Antibody variants against a RelE/ParE family toxin

Our target is a bacterial RelE/ParE family toxin from a type II toxin-antitoxin system.

Here is its sequence: MSYQIIFDKTIRHQIRCLPAHIKTIAKQQIALLSDNPRPQKSKELTGHPNYYRMWLGANHRLVWHIFDDEKAIEIEYVGPK

And here is the starting Fv, numbered sequentially along each chain: VH: QVQLQESGPGLVKPSETLSLTCTVSGFSVGSHKGHWVRQAPGKGLEWLGVIHKGSRTYYNTPFTSRLTISVDTSKNQFSLKLSSVTAADTAVYYCAREHYTALDHWGQGTLVTVSS VL: EIVLTQSPDFQSVTPKEKVTITCRASQSVRKALHWYQQKPDQSPKLLIKHASTLQSGIPSRFSGSGSGTDFTLTINSLEAEDAATYYCQQGDDRPWTFGQGTKLEIK

Backbone model:
């Protein structure tokens, strides 16, 4: 069951401002979350249930919030560590 | 028992800064997005802005130069500052908690009057 | 900015009647449309979330429907305590916006 991926204007701007190779990785990883909301390389944030992060290369990270009942994922941060 | 409560001065002079604090209980301010909404006397609801986990903010367009929303996790509070106020800023100010795009809990509201 | 237009602005109604309030969005808000009740001198209270989901603690005489641009709040068998102003709100795109409100009074 696919999850809907939600961006706001702030997140769209963050993605546009990424270095080209990180932008490519970010777009690919975000698209994959739709079918796999909790990929093996992700980690739940301590003290923040259903918030997850993963690394994008050495110096960047992706953070998202999962709403299982609504089948939705809200992207919360894409940028430097 | 999710609760939010606004506090701050009820009277502010024109050109000064309106400052309010929302104290929350029954949840951590860091686990939900916090919103500010206002309502001028006899008027409808106006969305002011939101603060996300990690202190990321988004402000409604008319307020981008005057509005600051901040969070203090140690006190379980988030706050609003609106600079350069005029009589048009007289309103009841509400803080509210978001659950996936809906504002599921609201404070009781506090009236702020801008008058010389 | 997404404009939400409610109809009617005002309605005077008799207890036990069915009441229908509409909210029309200037562009699709998908299912991110929510309904609030506000009684005089009180804060808004969430009634319906995501177009049709009843909030916990809200009486079942309230229901919601719609998706995209056209949404309806229905009160089946109105009670006196339902006299209030009703607002729709979209959470699909920022800035978030509210409808202008619909005031219900009891005859």
């Amino acid at each position: 069951m696919s999850y809907q991926i939600i961006f706001d204007k702030t997140i769209r701007h963050q993605i546009r401002c990424l270095p080209a190779h990180i932008k490519t990785i970010a777009k690919q990883q975000i698209a994959l979350l739709s079918d796999n909301p909790r990929p093996q390389k992700s980690k739940e944030l301590t003290g923040h249930p259903n918030y997850y992060r993963m690394w994008l290369g050495a110096n960047h990270r992706l953070v998202w919030h999962i709403f299982d009942d609504e089948k939705a994922i809200e992207i919360e941060y894409v940028g430097p560590k | 028992q999710v609760q939010l409560q606004e506090s701050g001065p009820g009277l502010v002079k024109p050109s000064e800064t309106l400052s309010l604090t929302c104290t929350v209980s029954g949840f951590s301010v860091g686990s939900h997005k916090g919103h500010w909404v206002r309502q001028a006397p006899g008027k409808g609801l106006e969305w002011l802005g939101v603060i996300h986990k990690g202190s990321r903010t988004y402000y409604n367009t008319p307020f981008t130069s005057r509005l600051t929303i901040s969070v203090d996790t140690s006190k379980n509070q988030f706050s609003l500052k609106l600079s350069s106020v005029t009589a048009a800023d007289t309103a009841v100010y509400y803080c509210a908690r978001e659950h996936y795009t809906a504002l599921d809990h609201w404070g009781q509201g506090t009236l702020v009057t801008v008058s010389s | 900015e997404i404009v939400l237009t409610q109809s009617p602005d005002f309605q005077s109604v008799t207890p036990k009647e069915k009441v229908t309030i509409t909210c029309r969005a200037s562009q699709s808000v998908r299912k991110a449309l929510h309904w609030y009740q506000q009684k005089p001198d009180q804060s808004p209270k969430l009634l319906i979330k995501h177009a049709s989901t009843l909030q916990s603690g809200i009486p079942s005489r309230f229901s919601g429907s719609g998706s995209g641009t056209d949404f309806t709040l229905t009160i089946n068998s109105l009670e006196a305590e339902d006299a209030a102003t009703y607002y729709c709100q979209q959470g699909d795109d920022r800035p978030w916006t509210f409808g202008q409100g619909t005031k219900l009074e009891i005859k």

Every structure and binding outcome here is a computer prediction, and none has been measured.

We begin with VH K33Y/R56W, and with these mutations the antibody is predicted to bind less strongly. In the parent, K33 forms salt bridges with the toxin's E74 and E76, while R56 pairs with its D8 and E76. With two aromatics instead, no reliable pose emerges. Losing positive charge opposite these acids is a likely cause, though we can't divide the blame. We keep the parent.

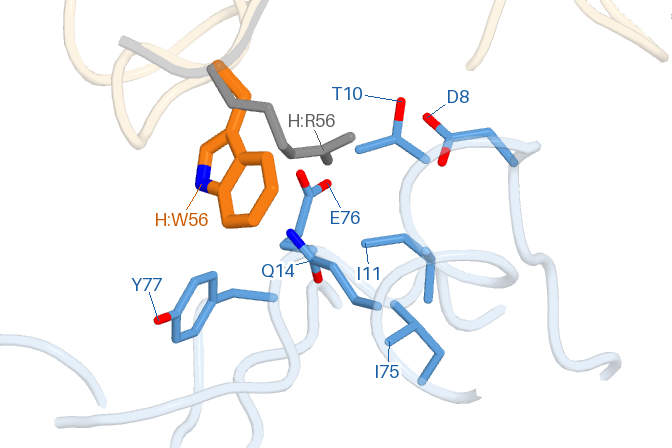
VH R56W is laid onto the parent's pose, with the old side chain gray, the new one orange, and toxin residues including D8 and E76 blue. In every panel, a dashed line is a polar contact in that particular model; the text goes by what most predictions agree on, which may be fewer bonds.

With VH G30A and VL R94S in place, predicted binding stays level. VH position 30 loses a backbone hydrogen bond to toxin H48, and VL position 94 loses its salt bridge to toxin D8. New hydrogen bonds from VH S31 and Y58 may compensate. A tie leaves the parent unchanged.

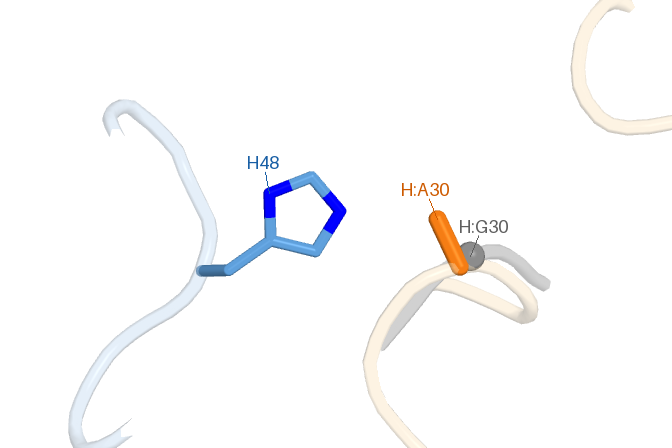
VH G30A is shown beside toxin H48.

As for VL D93N, modelled binding is unaffected. The aspartate only grazes toxin K9, whereas the asparagine rests against it. The pose shifts, and toxin E76 trades its bonds to VH H52 and R56 for one to VH S55, so those particular links seem replaceable.

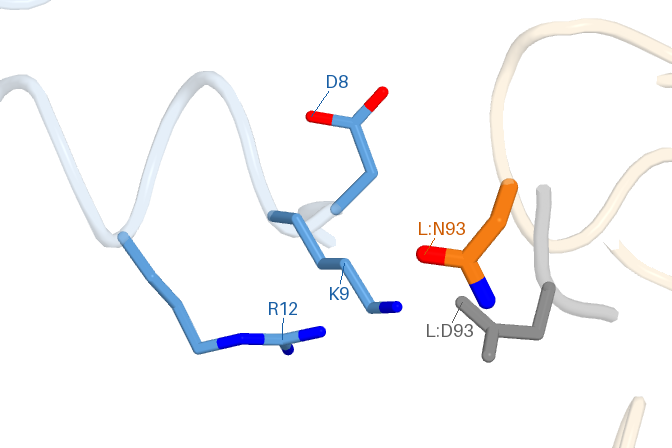
VL D93N is shown with toxin D8, K9 and R12.

If we make VL R30K, the antibody is expected to bind about as strongly. The arginine brushes toxin Q4 and I6, and the lysine keeps the charge without any lasting contact. That light touch apparently matters little.

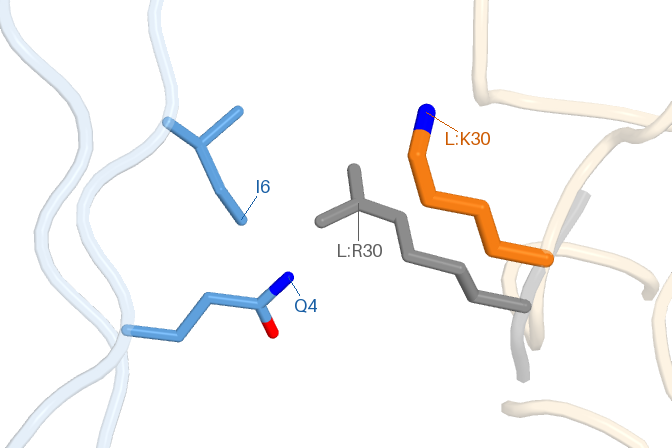
VL R30K is shown near toxin Q4 and I6.

With VH K33H, predicted binding falls. The lysine's salt bridges to toxin E74 and E76 give way to an uncertain pose. Histidine is shorter and mostly neutral, so this single mutation suggests that the two acids need a positive charge within reach.

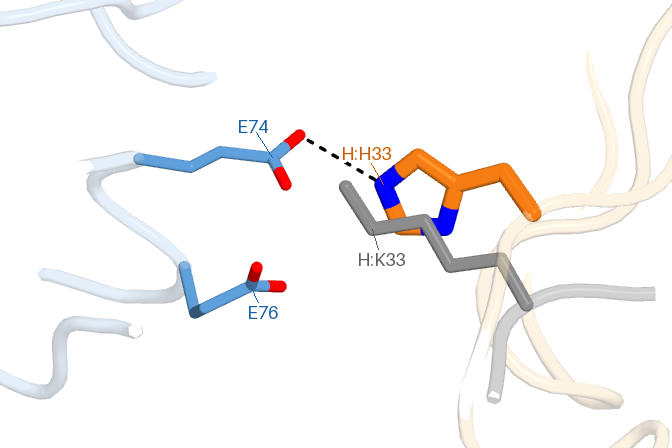
VH K33H is shown with toxin E74 and E76.

In the case of VL R30H, computed binding suffers, and the antibody can't be placed with confidence. The arginine's faint contacts with toxin Q4 and I6 don't explain this. Since lysine is tolerated, charge may be what counts.

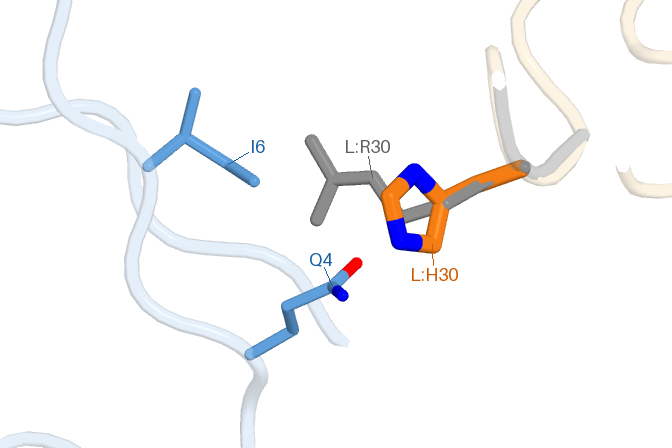
VL R30H is laid onto the parent's pose near toxin Q4 and I6.

If we combine VH R56L with VL P95D, the antibody is predicted to bind less strongly. No dependable pose results. Leucine cannot replace the arginine's salt bridges to toxin D8 and E76. The proline has no stable contact with the toxin but may shape its loop, so either mutation could be responsible.

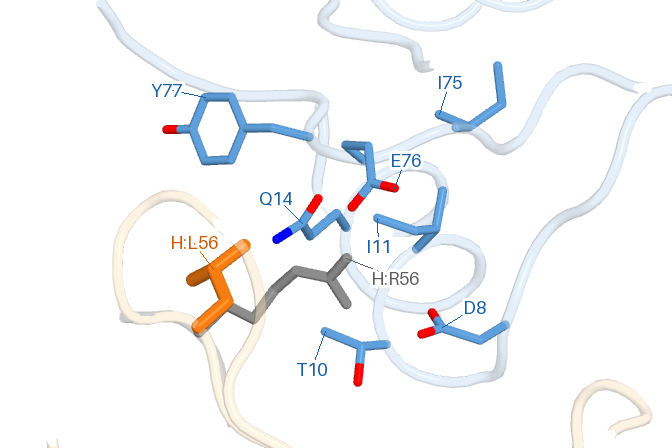
VH R56L is laid onto the parent's pose near toxin D8, T10 and E76.

With VH K33Y and VL R30T together, modelled binding falls, and the pose is unresolved. Tyrosine removes the charge facing toxin E74 and E76, and threonine removes the one near toxin Q4 and I6. This trial alone can't separate their effects.

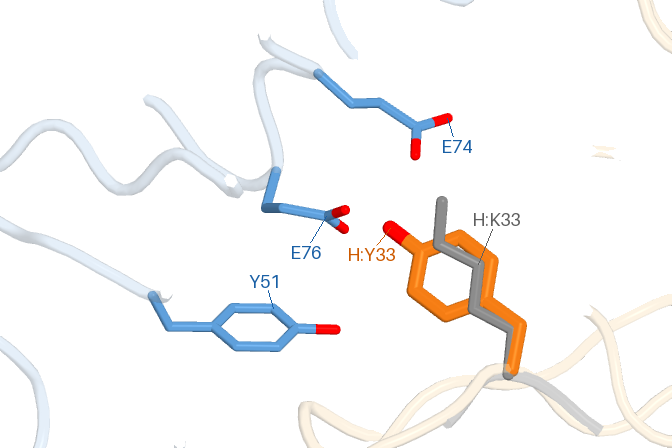
VH K33Y is laid onto the parent's pose beside toxin Y51, E74 and E76.

When we take VL R30T alone, predicted binding suffers, again without a trustworthy pose. Histidine and threonine both fall short where lysine holds level. I read that as a preference for a long, positive side chain, which the glancing contacts with toxin Q4 and I6 would not reveal.

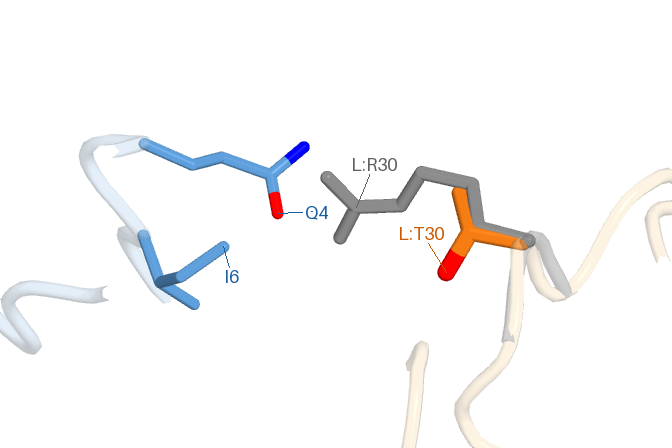
VL R30T is laid onto the parent's pose near toxin Q4 and I6.

If we pair VH K33H with VL R94N, the antibody is expected to bind less strongly. The mutations remove salt-bridge partners for toxin E74, E76 and D8, and the new pose is uncertain. K33H is unfavorable by itself, so we learn little about R94N.

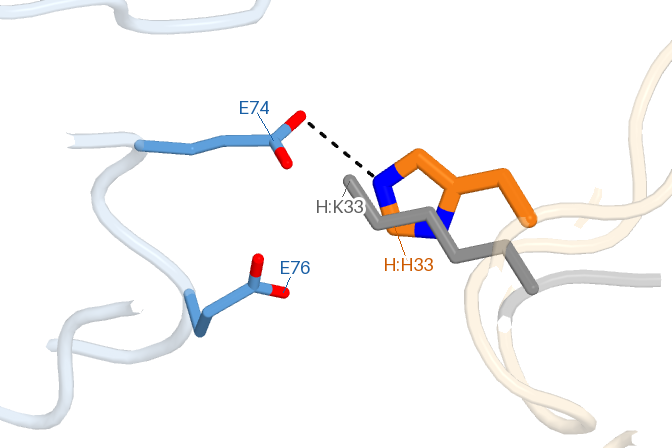
VH K33H is drawn alongside toxin E74 and E76.

With VH R56K/H99G in place, computed binding stays level. The lysine doesn't keep the arginine's hold on toxin D8 and E76, and the glycine scarcely reaches toxin F67, where the histidine packs. But the pose shifts, and VL D92 gains a backbone hydrogen bond to toxin K9 and a salt bridge to toxin R12, perhaps offsetting the losses. Our parent is still the starting design.

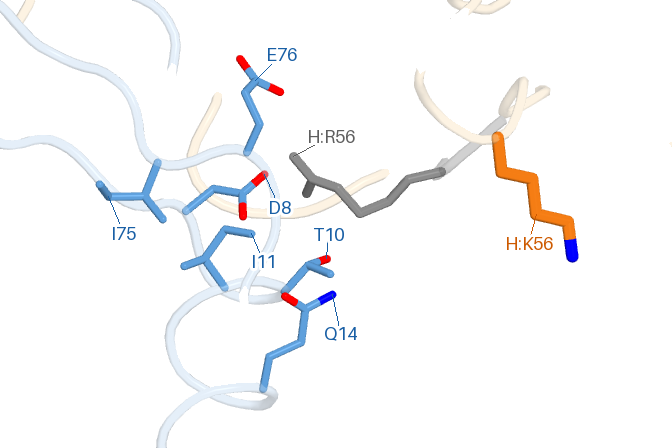
VH R56K is shown among toxin residues including D8, T10 and E76.

As for VH Y58D, predicted binding improves, and this variant becomes the parent. The tyrosine only skims toxin K9 and T10, and the aspartate has no persistent contact, so local contacts don't explain the gain. Elsewhere, VH H99 now hydrogen-bonds to toxin D69, VH Y100 does so to toxin Q4, and the framework residue VL K49 forms a salt bridge with toxin E70. These may outweigh the hydrogen bonds that VH H52 and R56 lose at toxin E76.

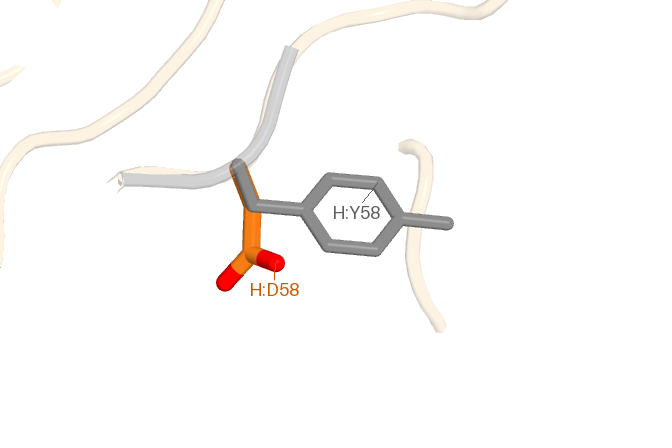
VH Y58D is shown with the old binder laid onto the new pose, and no toxin residue is close enough to draw.

If we add VH Y100T, the antibody is predicted to bind far more strongly. In CDR-H3, the tyrosine hydrogen-bonds to toxin Q4 and lies against its I6, F67, E70 and A72. Threonine keeps the packing with I6 and F67 and hydrogen-bonds to E70, as neighboring VH H99 now does too. VL R30 also settles against toxin R12. A smaller side chain, with both a methyl and a hydroxyl, plausibly fits better where hydrophobic surface meets an acid. We carry it forward.

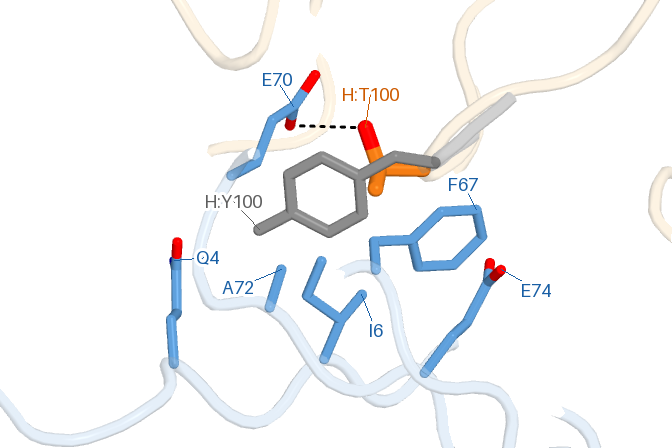
VH Y100T is shown with toxin residues including I6, F67 and E70.

With VH T101M and VL G91S added, modelled binding rises. The threonine hardly meets toxin I6 and E74, whereas methionine packs along the toxin's I6, F7, D8 and E74. VL position 91 just grazes toxin D8 either way. Meanwhile VH T100 lets go of toxin I6, and VL Q27 loses a hydrogen bond to toxin K9. The long, flexible methionine may fill spare room, but neither mutation is tested alone, so the credit goes to the pair. Both join the parent.

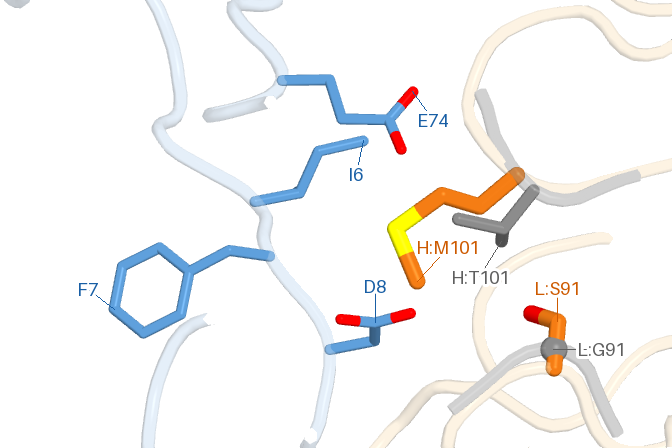
VH T101M and VL G91S are shown with toxin I6, F7, D8 and E74.

In the case of VL D93E, predicted binding is unaffected. In this parent, the aspartate lies against toxin K9 and forms a salt bridge with it. Glutamate does the same, so its extra length seems to add nothing, and we keep D93.

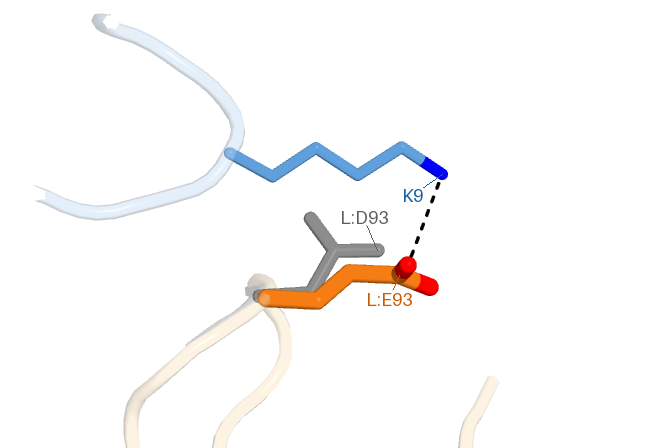
VL D93E is shown beside toxin K9.

If we make VL D92W, the antibody is expected to bind about as strongly. Tryptophan gives up the salt bridge to toxin R12 but packs against the toxin's D8, K9 and R12, and the backbone hydrogen bond to K9 survives. VL R30 loses its contact with toxin R12. Gains and losses appear to cancel, and the parent stays.

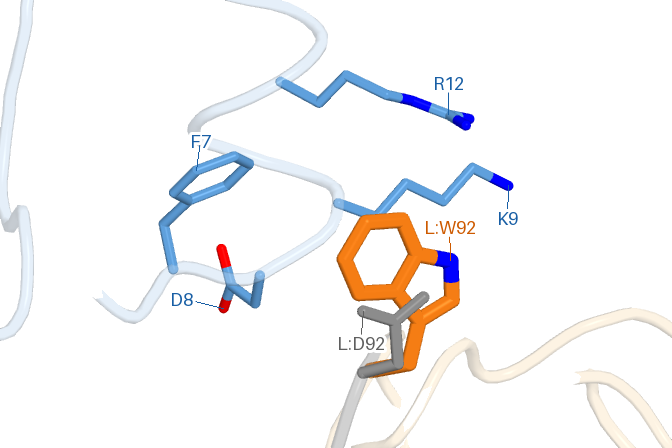
VL D92W is shown with toxin F7, D8, K9 and R12.

The best design overall carries VH Y58D/Y100T/T101M and VL G91S, and it is predicted to bind far more strongly than the starting antibody.

Here is its sequence: VH: QVQLQESGPGLVKPSETLSLTCTVSGFSVGSHKGHWVRQAPGKGLEWLGVIHKGSRTDYNTPFTSRLTISVDTSKNQFSLKLSSVTAADTAVYYCAREHTMALDHWGQGTLVTVSS VL: EIVLTQSPDFQSVTPKEKVTITCRASQSVRKALHWYQQKPDQSPKLLIKHASTLQSGIPSRFSGSGSGTDFTLTINSLEAEDAATYYCQQSDDRPWTFGQGTKLEIK

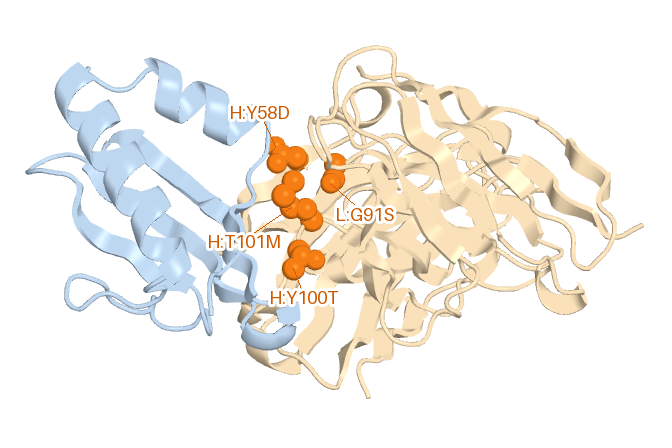
The whole final complex shows the toxin in pale blue and the antibody in pale orange, with side chains that differ from the start as orange spheres.

So what does this toxin want from a binder? The predictions favor a CDR-H3 that fits the surface around its I6, F67 and E70: a compact threonine at VH 100 rather than tyrosine, H99 beside it, and a long, hydrophobic methionine at VH 101, tested only together with serine at VL 91. They also favor aspartate over tyrosine at VH 58, apparently for indirect reasons.

Around that center, they favor complementary charge, most clearly lysine at VH 33 facing toxin E74 and E76. VL K49 and R94 meet toxin E70 and D8, while VL D92 and D93 meet toxin R12 and K9, although VL positions 92 to 94 tolerate some substitution. VL 30 does best with arginine or lysine, even though it ends up near the like charge of toxin R12. The predictions argue against histidine or tyrosine at VH 33, against histidine or threonine at VL 30, and, less certainly because they appear only in paired mutations, against hydrophobic residues at VH 56 and aspartate at VL 95.